Fitting a nanobody to (3R)-3-hydroxyacyl-CoA dehydrogenase

How does a binder grip a site where greasy side chains lie among charges and exposed loop backbone? Covering the former is rewarding, but burying the latter without partners is costly. Our target, a jawed-vertebrate (3R)-3-hydroxyacyl-CoA dehydrogenase, poses this problem. The structures and binding effects here, however plausible, are computed rather than measured.

The target: MAAHLRLRGTLALVTGGGSGIGRAICARFAREGAQVAIADCDEAGAAQTLRGLQAGDHQALRVDVGCAKSVADLVAQIQARFSRPANVCVNCAGITMDEFLLKQTEEAFDAVLRVNLKGTFLVTQAVAKALVASGASGGSIINLGSIVGKVGNLGQVNYSASKAGVEALSKTAAKELARYGIRCNTVLPGFVRSPMTDKVPQKVLDKFAAMVPLGRLGEPEDVAEVCAFLASDDSRYITGASLEVTGGLFI

The starting nanobody: QVQLVESGGGLVQAGGSLRLSCAASRRISDFDAMAWFRQAPGKEREFVAKIYVSGGVTTYGDSVKGRFTISRDNAEYLVYLQMDSLKPEDTAVYYCAARGGLEFGLPLLEYSYWGQGTQVTVSS

Numbering runs sequentially along each chain, not by an antibody scheme. Swapped residues are the binder's, and the partners they touch are the target's. Each mutant is compared with the reference, the best design so far.

Q: Glu103 in CDR3 rests against target Ser194. In which direction does E103L push predicted binding?

A: Nowhere much, so the reference stays. Leucine reaches Val200 and Phe208, while binder Phe104 trades Ile21 and Pro189 for Phe191. Gains and losses may cancel.

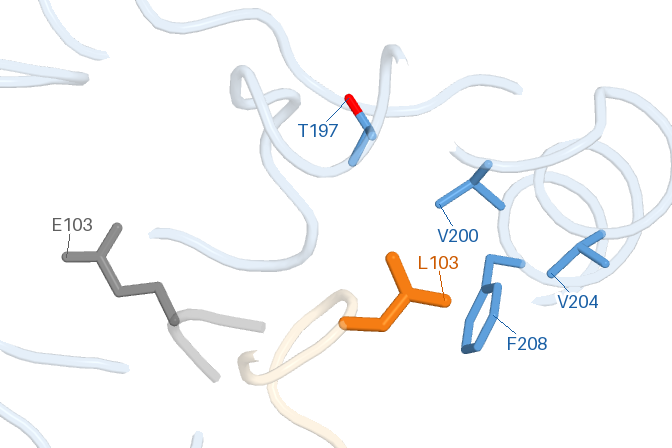
E103L near target Thr197, Val200, Val204 and Phe208, with the old side chain gray, the new orange and the target blue. Each close-up shows one of several predicted models, with close polar atoms joined by dashes; the discussion ignores those that don't recur across predictions.

Q: Asp32 in CDR1 grazes Thr96 and Met196. Tell me whether the D32E mutant gains or loses predicted affinity.

A: It gains, and becomes the reference. Glu32 hydrogen-bonds to the Asp98 backbone despite the nearby like charge, probably thanks to its longer reach. Binder Phe104 also settles against Phe191 and Phe208.

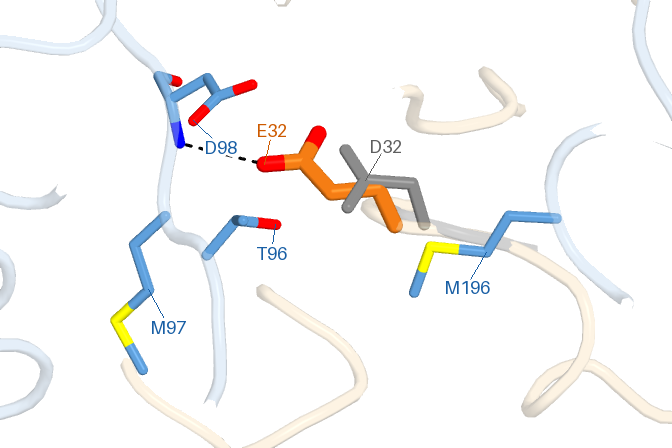
D32E with target Thr96, Met97, Asp98 and Met196.

Q: Asp30 forms a salt bridge with Lys199, and Arg99 bonds to the Asp98 backbone. What do D30W and R99D do to the modelled strength of the complex?

A: They weaken it greatly. No reliable pose emerges, so we can only guess that losing the bridge, or placing an acid near Asp98, is costly.

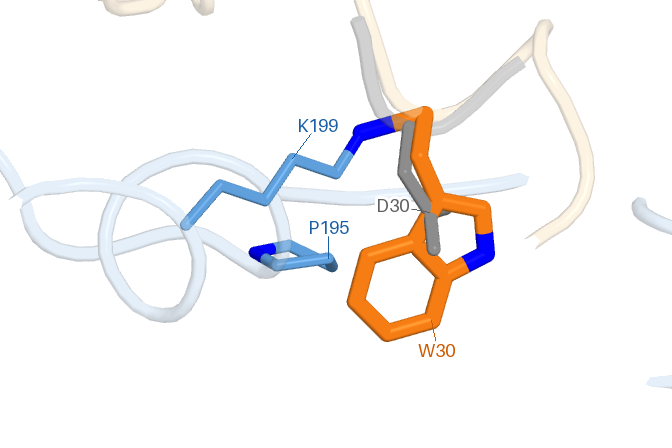
D30W with target Pro195 and Lys199.

Q: Glu32 and Tyr52 bond to the Asp98 backbone, and Glu103 to Gln156 and Tyr159. Would you say E32Y, Y52F and E103P push predicted affinity up or down?

A: Far down. The binder shifts. Tyr32 keeps its backbone bond and Pro103 finds Thr197, Val200 and Phe208, but Phe52 lacks the hydroxyl that held Asp98. That loss or proline's rigidity could be responsible.

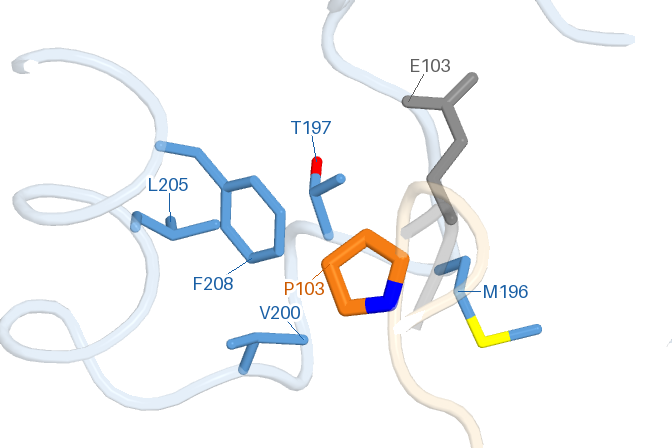
E103P with target Met196, Thr197, Val200, Leu205 and Phe208.

Q: Glu103 has those same partners, while Phe104 touches Asn153, Phe191 and Phe208. Which way do E103L and F104Y move predicted binding?

A: Upward, giving a new reference. In a shifted pose, Leu103 nestles against Phe191, Thr197, Phe208 and Leu217. Tyr104 lies along Gly20 and Val192 to Ser194, pairing backbones with Val192. E103L alone was neutral earlier, so the pair may cooperate, though Glu32 has arrived since.

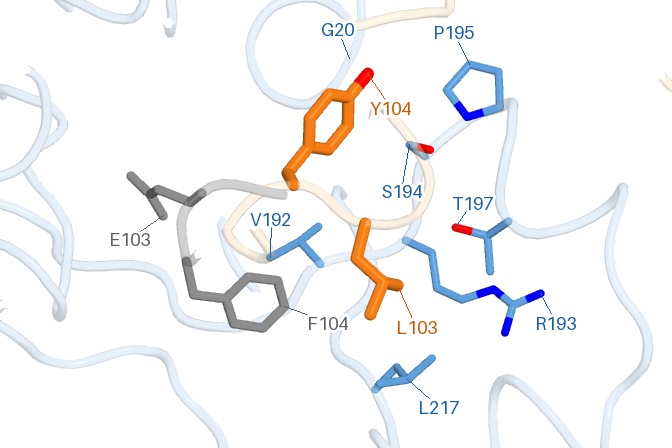
F104Y and E103L with target Gly20, Val192, Arg193, Ser194, Pro195, Thr197 and Leu217.

Q: In CDR2, Gly55 brushes Met97 and Thr58 brushes Glu107. Does the mutant with G55F and T58Y gain or lose predicted affinity?

A: It loses heavily. Phe55 covers Ile95, Met97 and Val115, Tyr58 adds little, and binder Val57 leaves Ala108. Perhaps the turn needs glycine's flexibility more than extra contact.

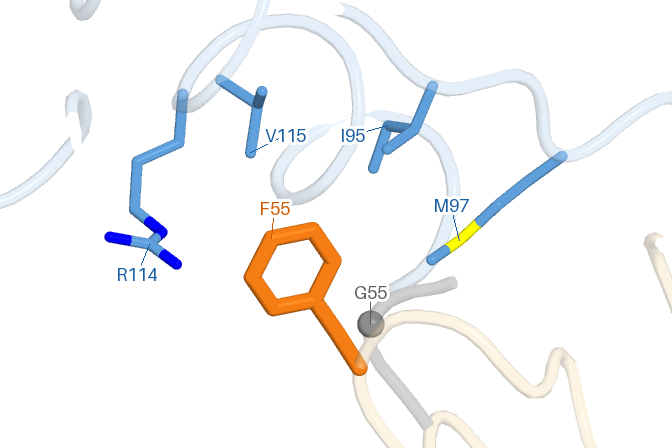
G55F with target Ile95, Met97, Arg114 and Val115.

Q: Gly101 bonds through its backbone to Ser194. What does G101I do to the complex's predicted strength?

A: It weakens it. The bond survives, and the contacts offer no explanation.

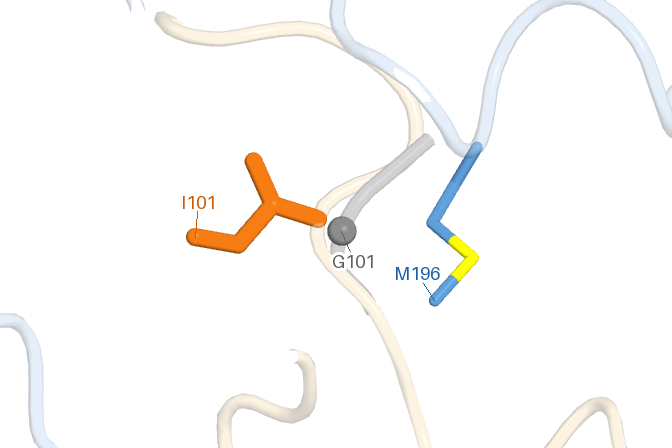
G101I beside target Met196.

Q: Gly56 skims Met97, and Leu108 has no lasting partner. What is your view: do G56L and L108P raise or lower predicted affinity?

A: They lower it sharply. Leu56 only skims Glu107, Pro108 meets Phe100, and the binder shifts, its Ser54 leaving Ile95. Both swaps restrict the backbone, which may distort the loops.

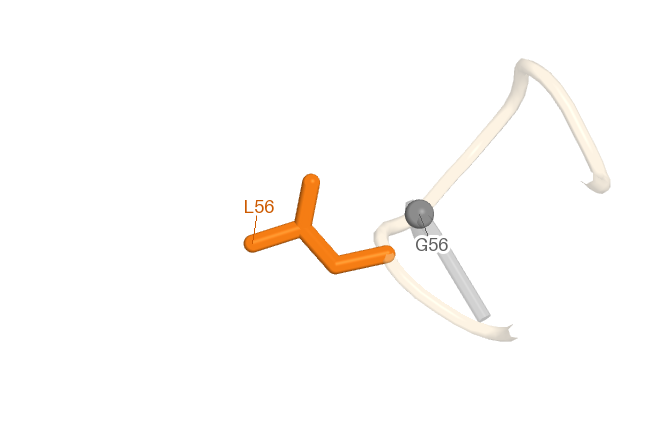
G56L, with no target residue near enough to draw.

Q: Val57 contacts Met97, Glu107 and Ala108. Leu102 bonds to Ser194 and Thr197 and leans on Val200, Leu205 and Phe208. Where do V57Y and L102H send predicted binding?

A: Steeply downward. Tyr57 trades Ala108 for Ala111, while His102 merely grazes Thr96. Abandoning leucine's hydrophobic patch is a likely cost.

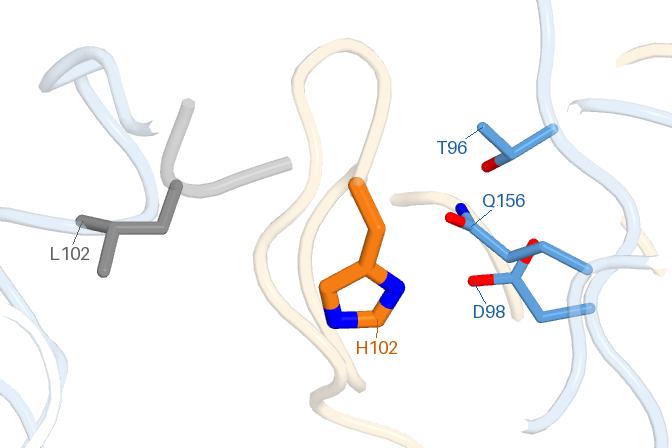
L102H with target Thr96, Asp98 and Gln156.

Q: Asp30 now rests on Met196, Thr58 brushes Glu107, and Leu102 holds its patch. Tell me whether D30M, T58K and L102N bring a predicted gain or loss.

A: A loss. Met30 hardly reaches Met196, Lys58 and Asn102 find no stable partners, and binder Leu103 leaves Phe191. Again a polar residue at 102 is a suspect.

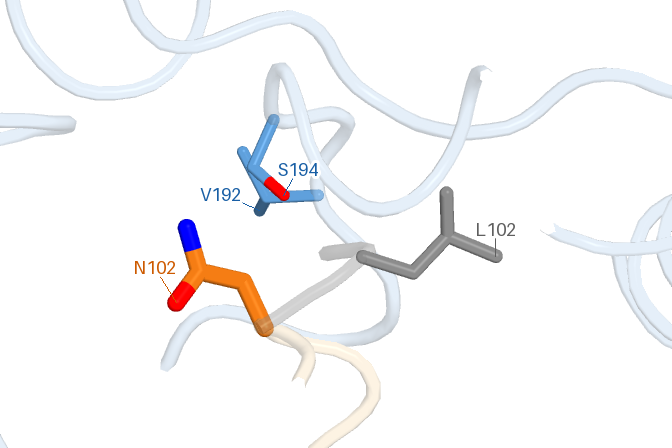
L102N with target Val192 and Ser194.

Q: Glu32 bonds to the Asp98 backbone, and Lys50 pairs with Glu99. What do E32V and K50N do to modelled binding strength?

A: They cut it severely. Val32 just touches Thr96, and Asn50 holds nothing. Short, uncharged replacements apparently cannot maintain these polar anchors.

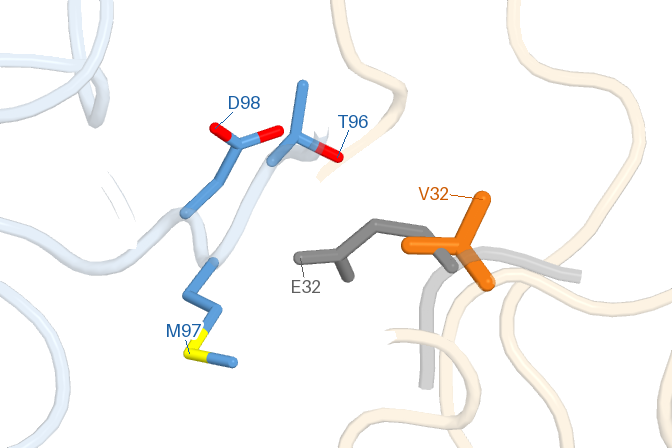
E32V with target Thr96, Met97 and Asp98.

Q: Pro107 sits against Gln156, and Leu109 against Asp98 and Phe100. Do you expect P107T and L109K to push affinity up or down?

A: Far down, by prediction. Thr107 bonds to Asp98, but Lys109 only brushes Leu154 and Gly155, and binder Tyr104 relocates. New hydrogen bonds seemingly cannot repay the lost packing and loop stiffness.

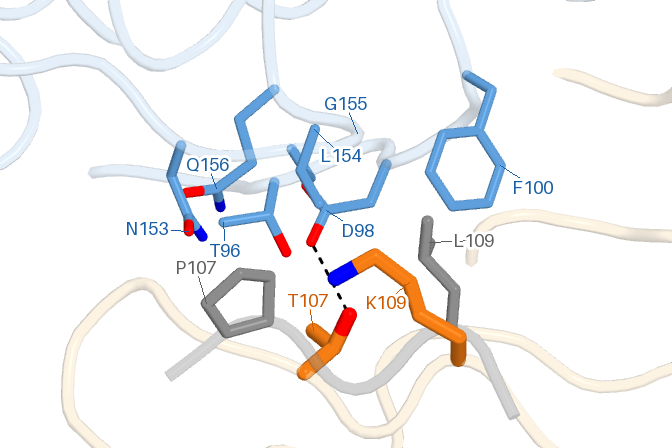
L109K and P107T with target Thr96, Asp98, Phe100, Asn153, Leu154, Gly155 and Gln156.

Q: Val53 and Leu108 lack steady partners, and Gly101 bonds to Ser194. In which direction do V53L, G101I and L108A push predicted binding?

A: Upward, and this mutant becomes the reference. Leu53 stays free, Ile101 keeps the bond, and new backbone bonds join Ala108 to Asp98 and binder Gly105 to Asn153. G101I hurt alone, so its companions presumably offset it or alter its setting.

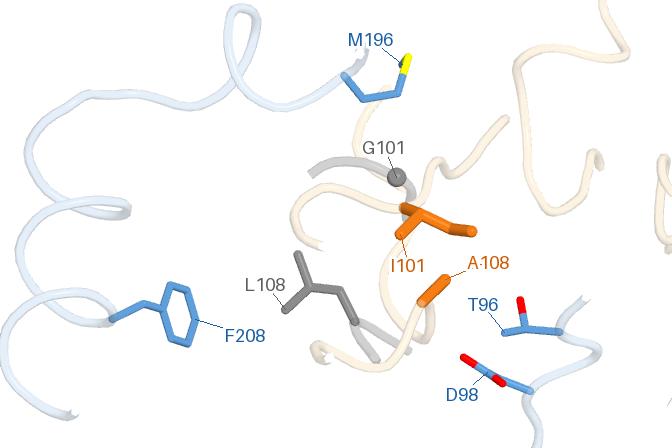
G101I and L108A with target Thr96, Asp98, Met196 and Phe208.

Q: Ala108 bonds through its backbone to Asp98. Does the A108L mutant gain or lose predicted affinity?

A: It loses. This reversal isolates alanine's benefit. Leucine keeps the bond, so the contacts do not explain it, though a smaller side chain may fit more easily.

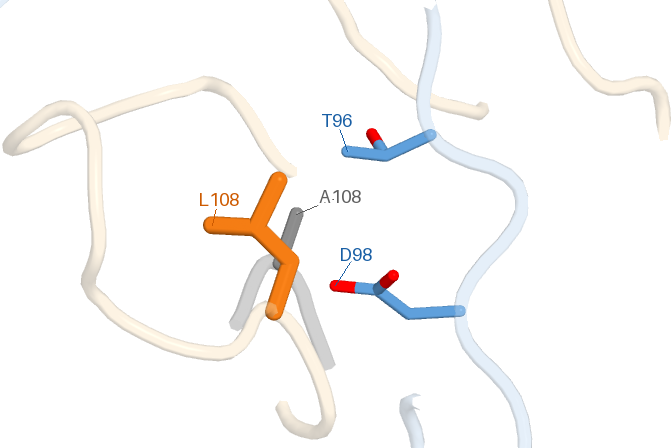
A108L with target Thr96 and Asp98.

Q: Arg27 pairs with Asp42, Arg99 bonds to the Asp98 backbone, and Leu109 touches Asp98, Phe100 and Gly155. What do R27A, R99S and L109I do to the complex's predicted strength?

A: They reduce it. Ala27 and Ser99 lose their partners, and Ile109 misses Gly155. Removing positive charge near target acids plausibly contributes.

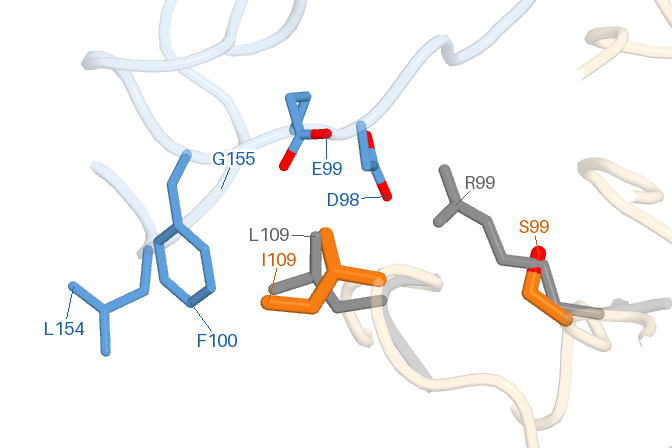
L109I and R99S with target Asp98, Glu99, Phe100, Leu154 and Gly155.

Q: Tyr113 lies against Met196. I'd welcome your opinion: does Y113H push predicted affinity up or down?

A: Neither, it seems, and the reference stands. Histidine scarcely reaches Met196, suggesting this contact matters little.

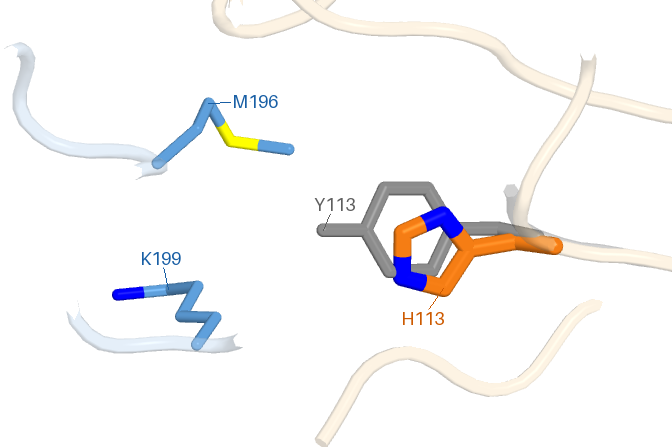
Y113H with target Met196 and Lys199.

Q: Ile101 and Leu102 bond to Ser194, and Leu102 also contacts Thr197 and Val200. Which way do I101G and L102S move predicted binding?

A: Far downward. Gly101 disengages, Ser102 bonds to Gln156 instead, and binder Leu103 loses Phe191, Phe208 and Leu217. Glycine served in earlier references, so suspicion falls on serine.

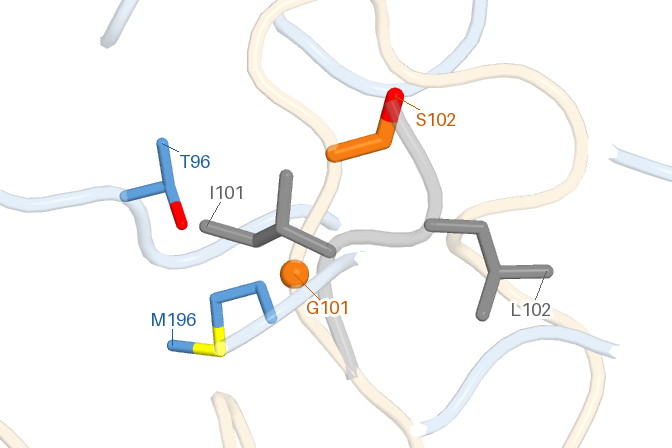
L102S and I101G with target Thr96 and Met196.

The best design carries D32E, V53L, G101I, E103L, F104Y and L108A. It is predicted to bind far better than the start, with a confidently modelled interface.

Its sequence: QVQLVESGGGLVQAGGSLRLSCAASRRISDFEAMAWFRQAPGKEREFVAKIYLSGGVTTYGDSVKGRFTISRDNAEYLVYLQMDSLKPEDTAVYYCAARGILLYGLPALEYSYWGQGTQVTVSS

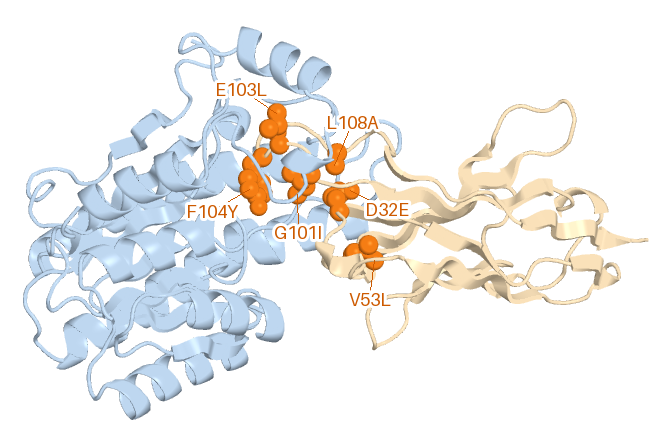
The final complex, target pale blue and binder pale orange, with changed side chains as orange spheres.

What does this target want? The predictions favor hydrophobic CDR3 side chains backed by main-chain hydrogen bonds: Leu102 at target Ser194, Thr197 and Val200, Leu103 against Phe191, Phe208 and Leu217, and Tyr104 along Val192 to Pro195. They favor binder Glu32, Tyr52 and Arg99 bonding to the target's Asp98 backbone, Lys50 facing Glu99, Arg27 facing Asp42, small Ala108 beside Asp98, and Leu109 on Phe100.

They disfavor polar residues at binder position 102, bulk replacing the glycines at 55 and 56, and removal of the charged anchors, although these warnings all come from combined swaps. Extra contact alone is no guarantee of better predicted binding.